A minibinder against Candida YPL225W

The starting design is a 91-residue minibinder that lays four helices against YPL225W from Candida.

Target: MSQPPIDGENADNLEEIEMQFAVKAVQQAETYWSLLEKVPGSKLKLTKHDDQIFEQLLEDFPEFKEKSKAEVIDENEIKSPQGKTKWREFCEKFKDIEDYNFGTLLRLKASDEYGQDTTMFAVRIQFYAIEIARNKYGLNDWICKSEQSN

Starting design: TLRALIRQMREEQKKVNEMIKKLDDDPDSDAEIAILKMIYKTYDKEDYDKLGPLFIKDDDDDDDDDDDDEDERRLRRLRFYLREVFALARQ

This is the structural model for those sequences.
Amino acid sequence: MSQPPIDGENADNLEEIEMQFAVKAVQQAETYWSLLEKVPGSKLKLTKHDDQIFEQLLEDFPEFKEKSKAEVIDENEIKSPQGKTKWREFCEKFKDIEDYNFGTLLRLKASDEYGQDTTMFAVRIQFYAIEIARNKYGLNDWICKSEQSN
Amino acid sequence: TLRALIRQMREEQKKVNEMIKKLDDDPDSDAEIAILKMIYKTYDKEDYDKLGPLFIKDDDDDDDDDDDDEDERRLRRLRFYLREVFALARQ
């Protein structure tokens, strides 16, 4: 019984696409970080729909009413079967937002910088929801250089 | 090559950083939203679609251990490249 050959050309093409995606994800994180350094997070808008996204987050995930739940993200909870289902349903409510399901980088803790051990991949709308909450709660204000207060 | 992609990213980021630097007294976010939208559109959507969903699964997953394994392999490769990008970007 013969096995079909492995498609090595397509595998190589996917690897290049994966590399490009990883580089662009870091670029997106660096850009967002630079915005947070320039504009206090509590004054930064990420989309034209920030209020709608935030209200839906609190409806679907009432635990995010506590700012500590936005501050520290449990990656294992998100990857759990229940977490995947709830986040999928949340994200699909915003499927009309351009690139809502693209991968991007999310810091696991609002108190950390971006890095290999401090980030996870998140879906774009999930990133918006969590970072909008962090920004509304002031959890990212420490990053802004003009907010360096005594 | 990964180094070549990072070099291109650094050149593009210089332009973006100049745009951010010029955000003086305009905190109304339209310029900030535009910068994010520009950066979030810097990849080829058709190429991204070949990667499949990163963690959101299709509704027709009945007995899908093979599909879950493929998604996990893709995420592991992306995390491997992510580690390499962070390491090289610090240089």

Helix 1 follows the target helix bearing M19, V23 and T31. Helix 2 reaches target Y32, L35 and the loop around K45. Helix 3 meets target F21, F102 and R88, and helix 4 covers target E18, L105 and F121. All structures and binding outcomes here are computed predictions, not measurements. Each mutant is made from and compared with the incumbent, the best design so far. Residues belong to the binder unless marked as the target's.

Q13→L/I39→P/I56→L, compared with the starting design, is predicted to enhance affinity. L13 trades a hydrogen bond to target T31 for packing against target Q27 and E30. P39 keeps the isoleucine's neighbors and adds a backbone hydrogen bond to target K24. L56 retains target R88 and V123 and also reaches K84, W87 and Q126 there, suggesting a better-fitting shape, though no substitution is isolated. This mutant becomes the incumbent.

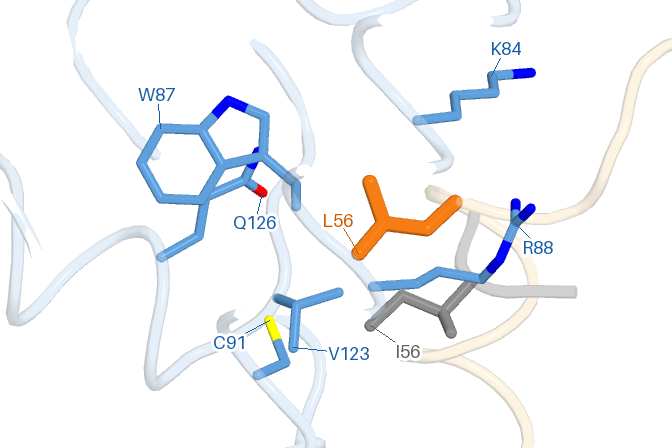
I56→L among target K84, W87, R88, V123 and Q126, with the old side chain gray, the new one orange and target residues blue. Dashes in these pictures mark polar contacts in a single prediction; some don't hold up in repeat predictions, and the text doesn't count them.

L2→H/L5→M/Y43→V/D49→N has essentially no effect on predicted binding. H2 still meets target M19, M5 exchanges target Q20 for E16, and N49 stays peripheral. V43 lets go of target Q20 but holds target K24. These positions appear to accommodate the changes, and the incumbent stays.

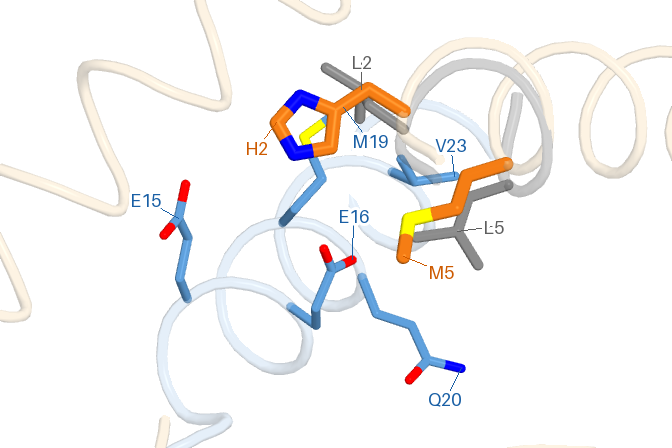
L5→M and L2→H near target E16, M19, Q20 and V23.

The M9→V/Y40→F/F55→T mutant is predicted to bind far worse. V9 no longer reaches target V23 and V26. F40, lacking the hydroxyl, loses hydrogen bonds to target Q28 and R124. Where F55 lies across target F21, G103, F121 and A122, threonine meets only target F121. Shrinking nonpolar side chains plausibly leaves gaps, although the cost cannot be apportioned.

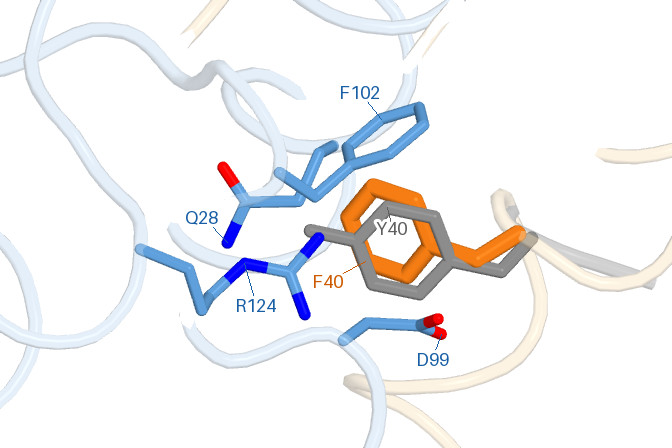
Y40→F with target Q28, D99, F102 and R124.

Under D30→L/R77→V/F80→Y, modelled affinity moves downward. L30 gives up a salt bridge with target K45 for contact with target L35. V77 stays against target E15 and E18 but cannot pair with the latter's charge. Position 80 remains off the interface. Removing a positive charge from this acidic patch is one likely cost.

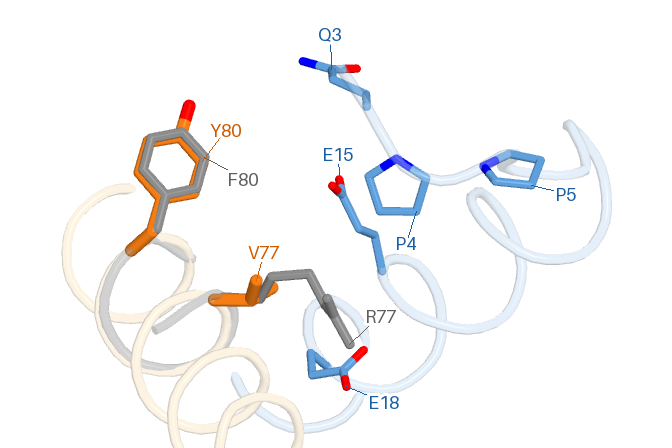
R77→V and F80→Y with target Q3, P4, P5, E15 and E18.

With K21→R/L23→H/L51→E, predicted binding suffers. Positions 21 and 23 have at most glancing contacts before and after. E51 still rests on target F21, but brings a carboxylate close to target E18. Repulsion and the cost of shielding a charge from water may both contribute.

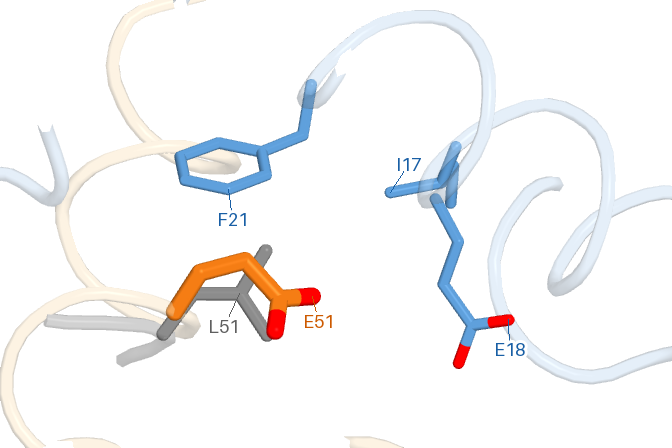
L51→E beside target I17, E18 and F21.

E32→Q/L51→I/D64→S is predicted to enhance affinity over the incumbent. Q32, like the glutamate, lies against target L44 and hydrogen bonds to the backbone of target K45. I51 keeps target F21, and position 64 has no lasting contact either way. Elsewhere, the salt bridge from D30 to target K45 disappears. The contacts do not explain the gain, but all three substitutions carry forward.

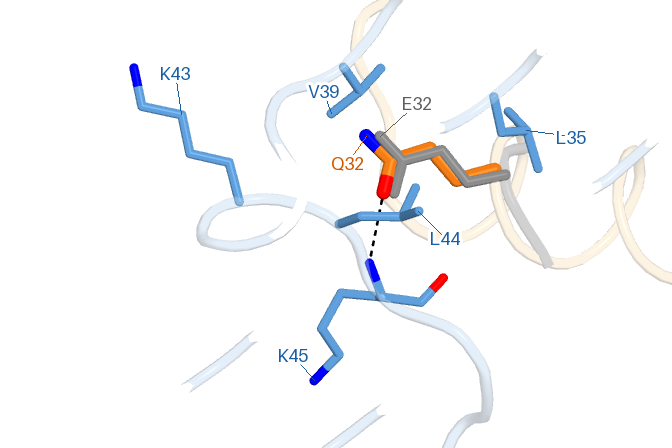
E32→Q near target L35, L44 and K45.

D26→N/Y40→M/K45→R/Y48→F improves computed binding. M40 keeps its packing against target Q28 and F102 without the tyrosine's hydrogen bonds, which thus seem dispensable. R45 adds a salt bridge with target E98. F48 drops a hydrogen bond to target Q20 and extends its packing to target K24, while N26 stays clear of the target. The new charge pair and less polar packing may share the credit. This is the new incumbent.

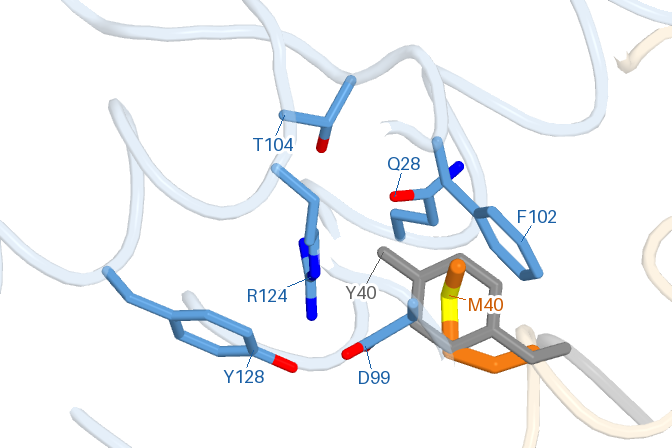
Y40→M among target Q28, F102, R124 and Y128.

The F55→M/K57→L/L78→V mutant is expected to bind far worse. M55 loses the ring's hold on target F21, F121 and A122. L57 shifts a backbone hydrogen bond from target K84 to R88, and V78 keeps the leucine's partners with a shorter side chain. R45 also loses its salt bridge. The vacated aromatic patch is the most evident suspect.

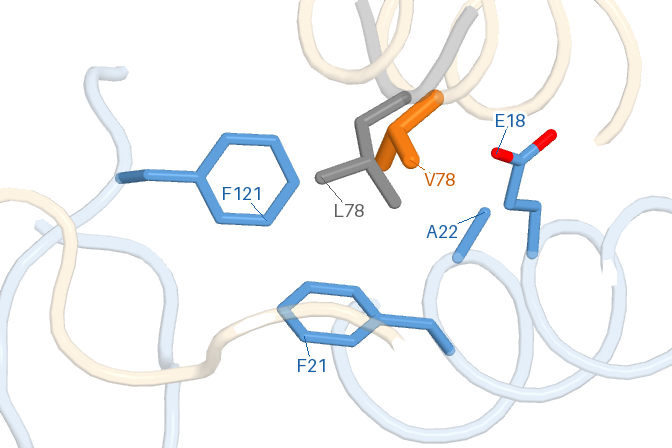
L78→V with target E18, F21, A22 and F121.

Under I6→K/Q32→I/M40→P/D59→R, predicted affinity falls sharply. K6 loses a marginal contact with target V23, I32 loses the hydrogen bond to the target K45 backbone, and P40 abandons target Q28 and F102. R59 places a positive charge near target K84. A proline directly after P39 may also distort helix 2, consistent with the loss of the bond from P39 to target K24.

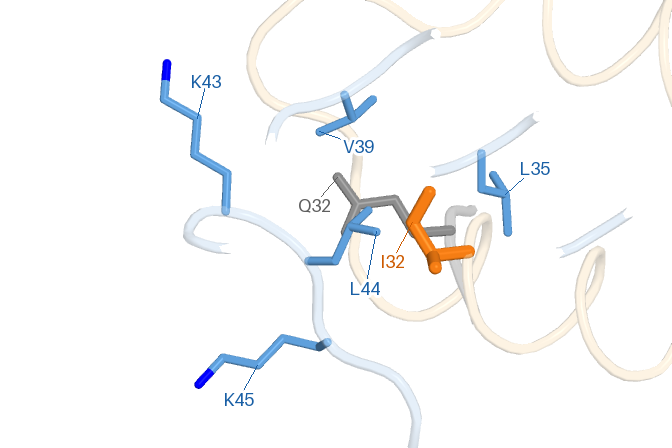
Q32→I near target L35, L44 and K45.

With I20→L/P39→G/L78→Y, modelled binding suffers. L20 keeps the same partners. G39 only grazes target Q27, Q28 and T31, which the proline ring covers, and loses the backbone bond to target K24. Y78 exchanges target F121 for A22. Glycine's flexibility and missing side chain could account for the decline, as could a poorer fit at 78.

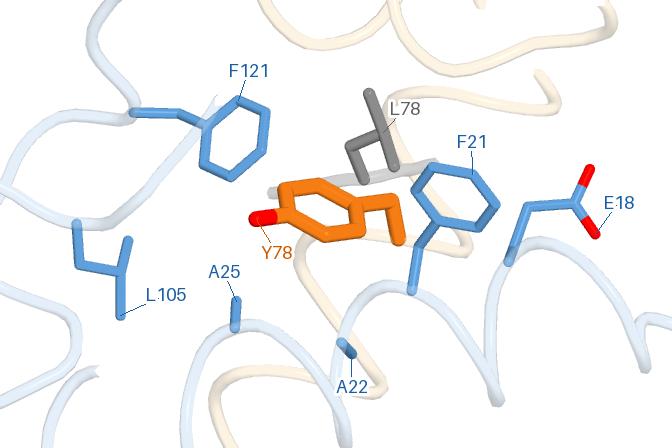
L78→Y among target E18, F21, A22 and F121.

Q32→F/L36→F/R83→S is predicted to reduce affinity relative to the incumbent. F32 gains target L35 but loses the hydrogen bond to the target K45 backbone. F36 keeps target Y32 while leaving target L35 and L46 for F127 and Y128, and the short S83 nearly loses target Q116. The added rings apparently do not repay the contacts given up.

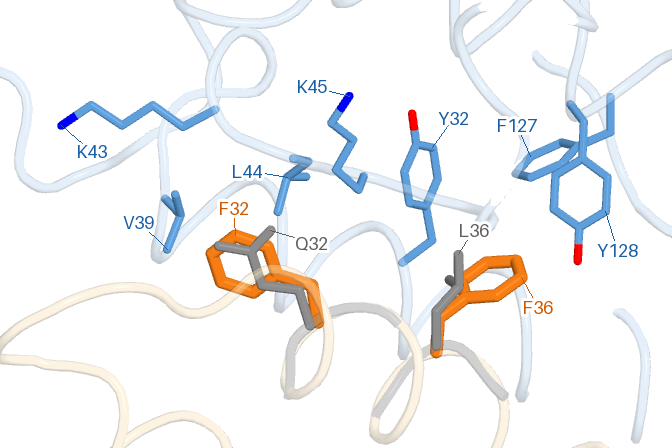
L36→F and Q32→F with target Y32, L44, K45, F127 and Y128.

P39→M/Y43→L/D58→E/R77→Y greatly weakens predicted binding. M39 loses target Q28 and the backbone bond to target K24. L43 loses target K24, F102 and the tyrosine's hydrogen bond to the target G103 backbone. Y77 forfeits the salt bridge with target E18. E58 gains one with target R88, seemingly too little to offset these losses.

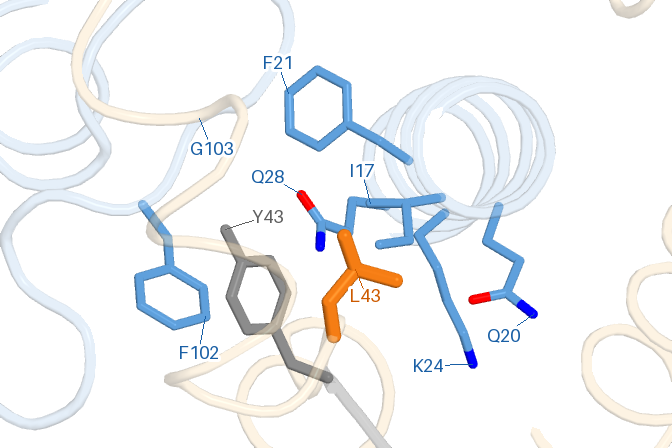
Y43→L near target Q20, F21, K24, F102 and G103.

The M40→Y/Y43→V/R45→K mutant is predicted to bind about as well as the incumbent. V43 retains only target K24, but Y40 takes over the hydrogen bond to the target G103 backbone. K45 replaces the salt bridge to target E98 with a hydrogen bond to its backbone. The exchanges may simply balance, and the incumbent stays.

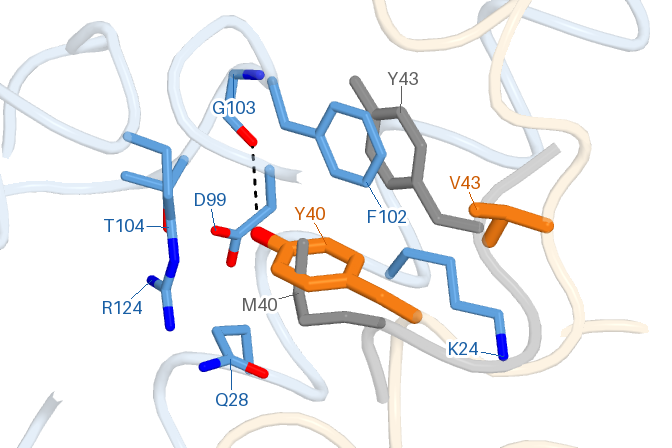
M40→Y and Y43→V with target K24, Q28, F102, G103 and R124.

Under L36→E/F55→Y/R73→K, computed affinity drops steeply. E36 withdraws from the nonpolar pocket of target Y32, L35 and L46, and nearby S29, Q32 and I33 lose target K45. Y55 slides from target F21 toward V123, while position 73 remains out of contact. A charge facing a greasy pocket is a likely cause, though the displaced ring may also matter.

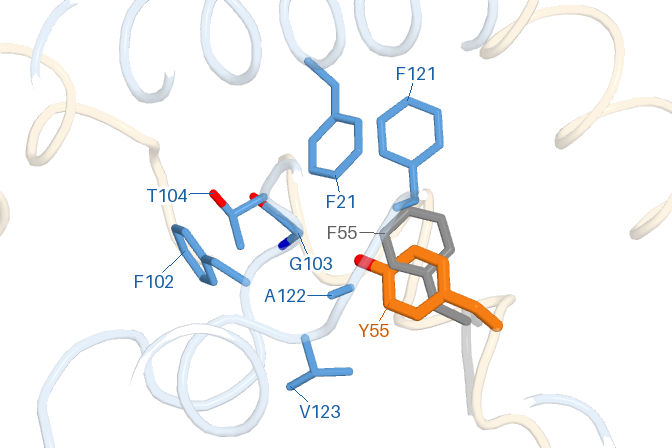
F55→Y among target F21, F121, A122 and V123.

With I6→L/L36→V/R73→K, predicted binding suffers. L6 settles against target V23, and K73 again has no stable partner. V36 keeps target L46 and gains a backbone hydrogen bond to target R124, but loses target Y32 and L35. Valine seems too short to fill this pocket.

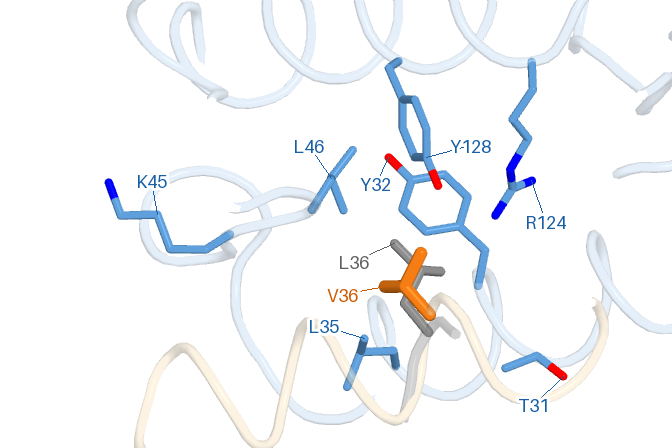
L36→V with target Y32, L35, L46 and R124.

L23→G/P39→S/R79→Y is predicted to reduce affinity greatly. G23 sheds only faint contacts but may loosen helix 1, and its neighbor D24 loses a salt bridge with target K38. S39 loses target Q27 and the backbone bond to target K24. Y79 meets target F121 as the arginine does, so the contacts point more toward positions 23 and 39.

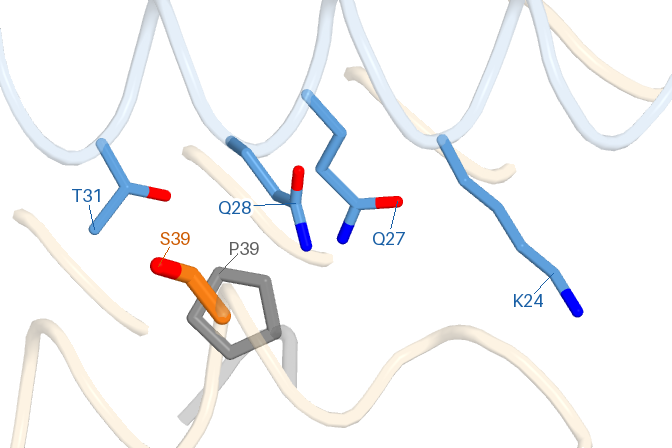
P39→S beside target K24, Q27, Q28 and T31.

The best design overall carries Q13→L/D26→N/E32→Q/I39→P/Y40→M/K45→R/Y48→F/L51→I/I56→L/D64→S and is predicted to bind far better than the start, with a confidently modelled interface.

Final design: TLRALIRQMREELKKVNEMIKKLDDNPDSDAQIAILKMPMKTYDREDFDKIGPLFLKDDDDDDSDDDDDEDERRLRRLRFYLREVFALARQ

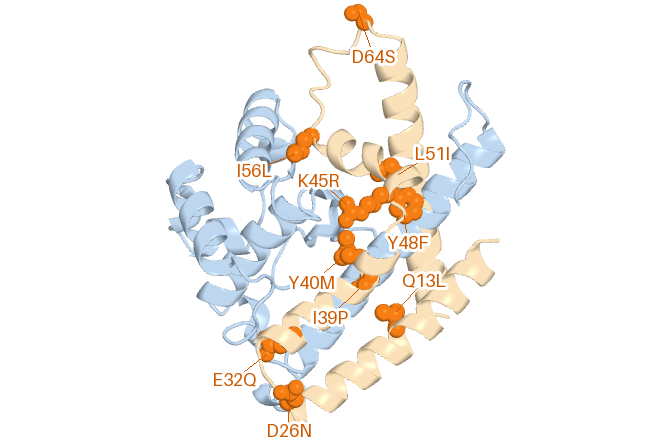
The whole final complex, with the target pale blue, the binder pale orange and side chains that differ from the start as orange spheres.

The predictions favor a broad, closely fitted nonpolar interface, although every positional preference is inferred from substitutions made in groups. The best-supported choices are leucine at 36, between target Y32, L35 and L46; proline at 39, against target Q27, Q28 and T31; and phenylalanine at 55, across target F21 and F121. Every mutant replacing one of these fares worse. The surface around target F21 also appears to suit F48, I51 and L78, while L56 fits beside target W87 and V123. Y81, L82, V85 and F86 supply much of the helix 4 contact but are untested.

Around this core, the models favor glutamine at 32 to hydrogen bond with the target backbone, and positive side chains at 45 and 77 facing target E98 and E18. Position 40 accepts methionine or tyrosine, and 43 tyrosine or valine, in the combinations tried. The predictions argue against shortening or enlarging the fitted leucines at 36 and 78, putting carboxylates at 36 or 51, placing a positive charge beside target K84, and introducing helical glycines or a proline at 40.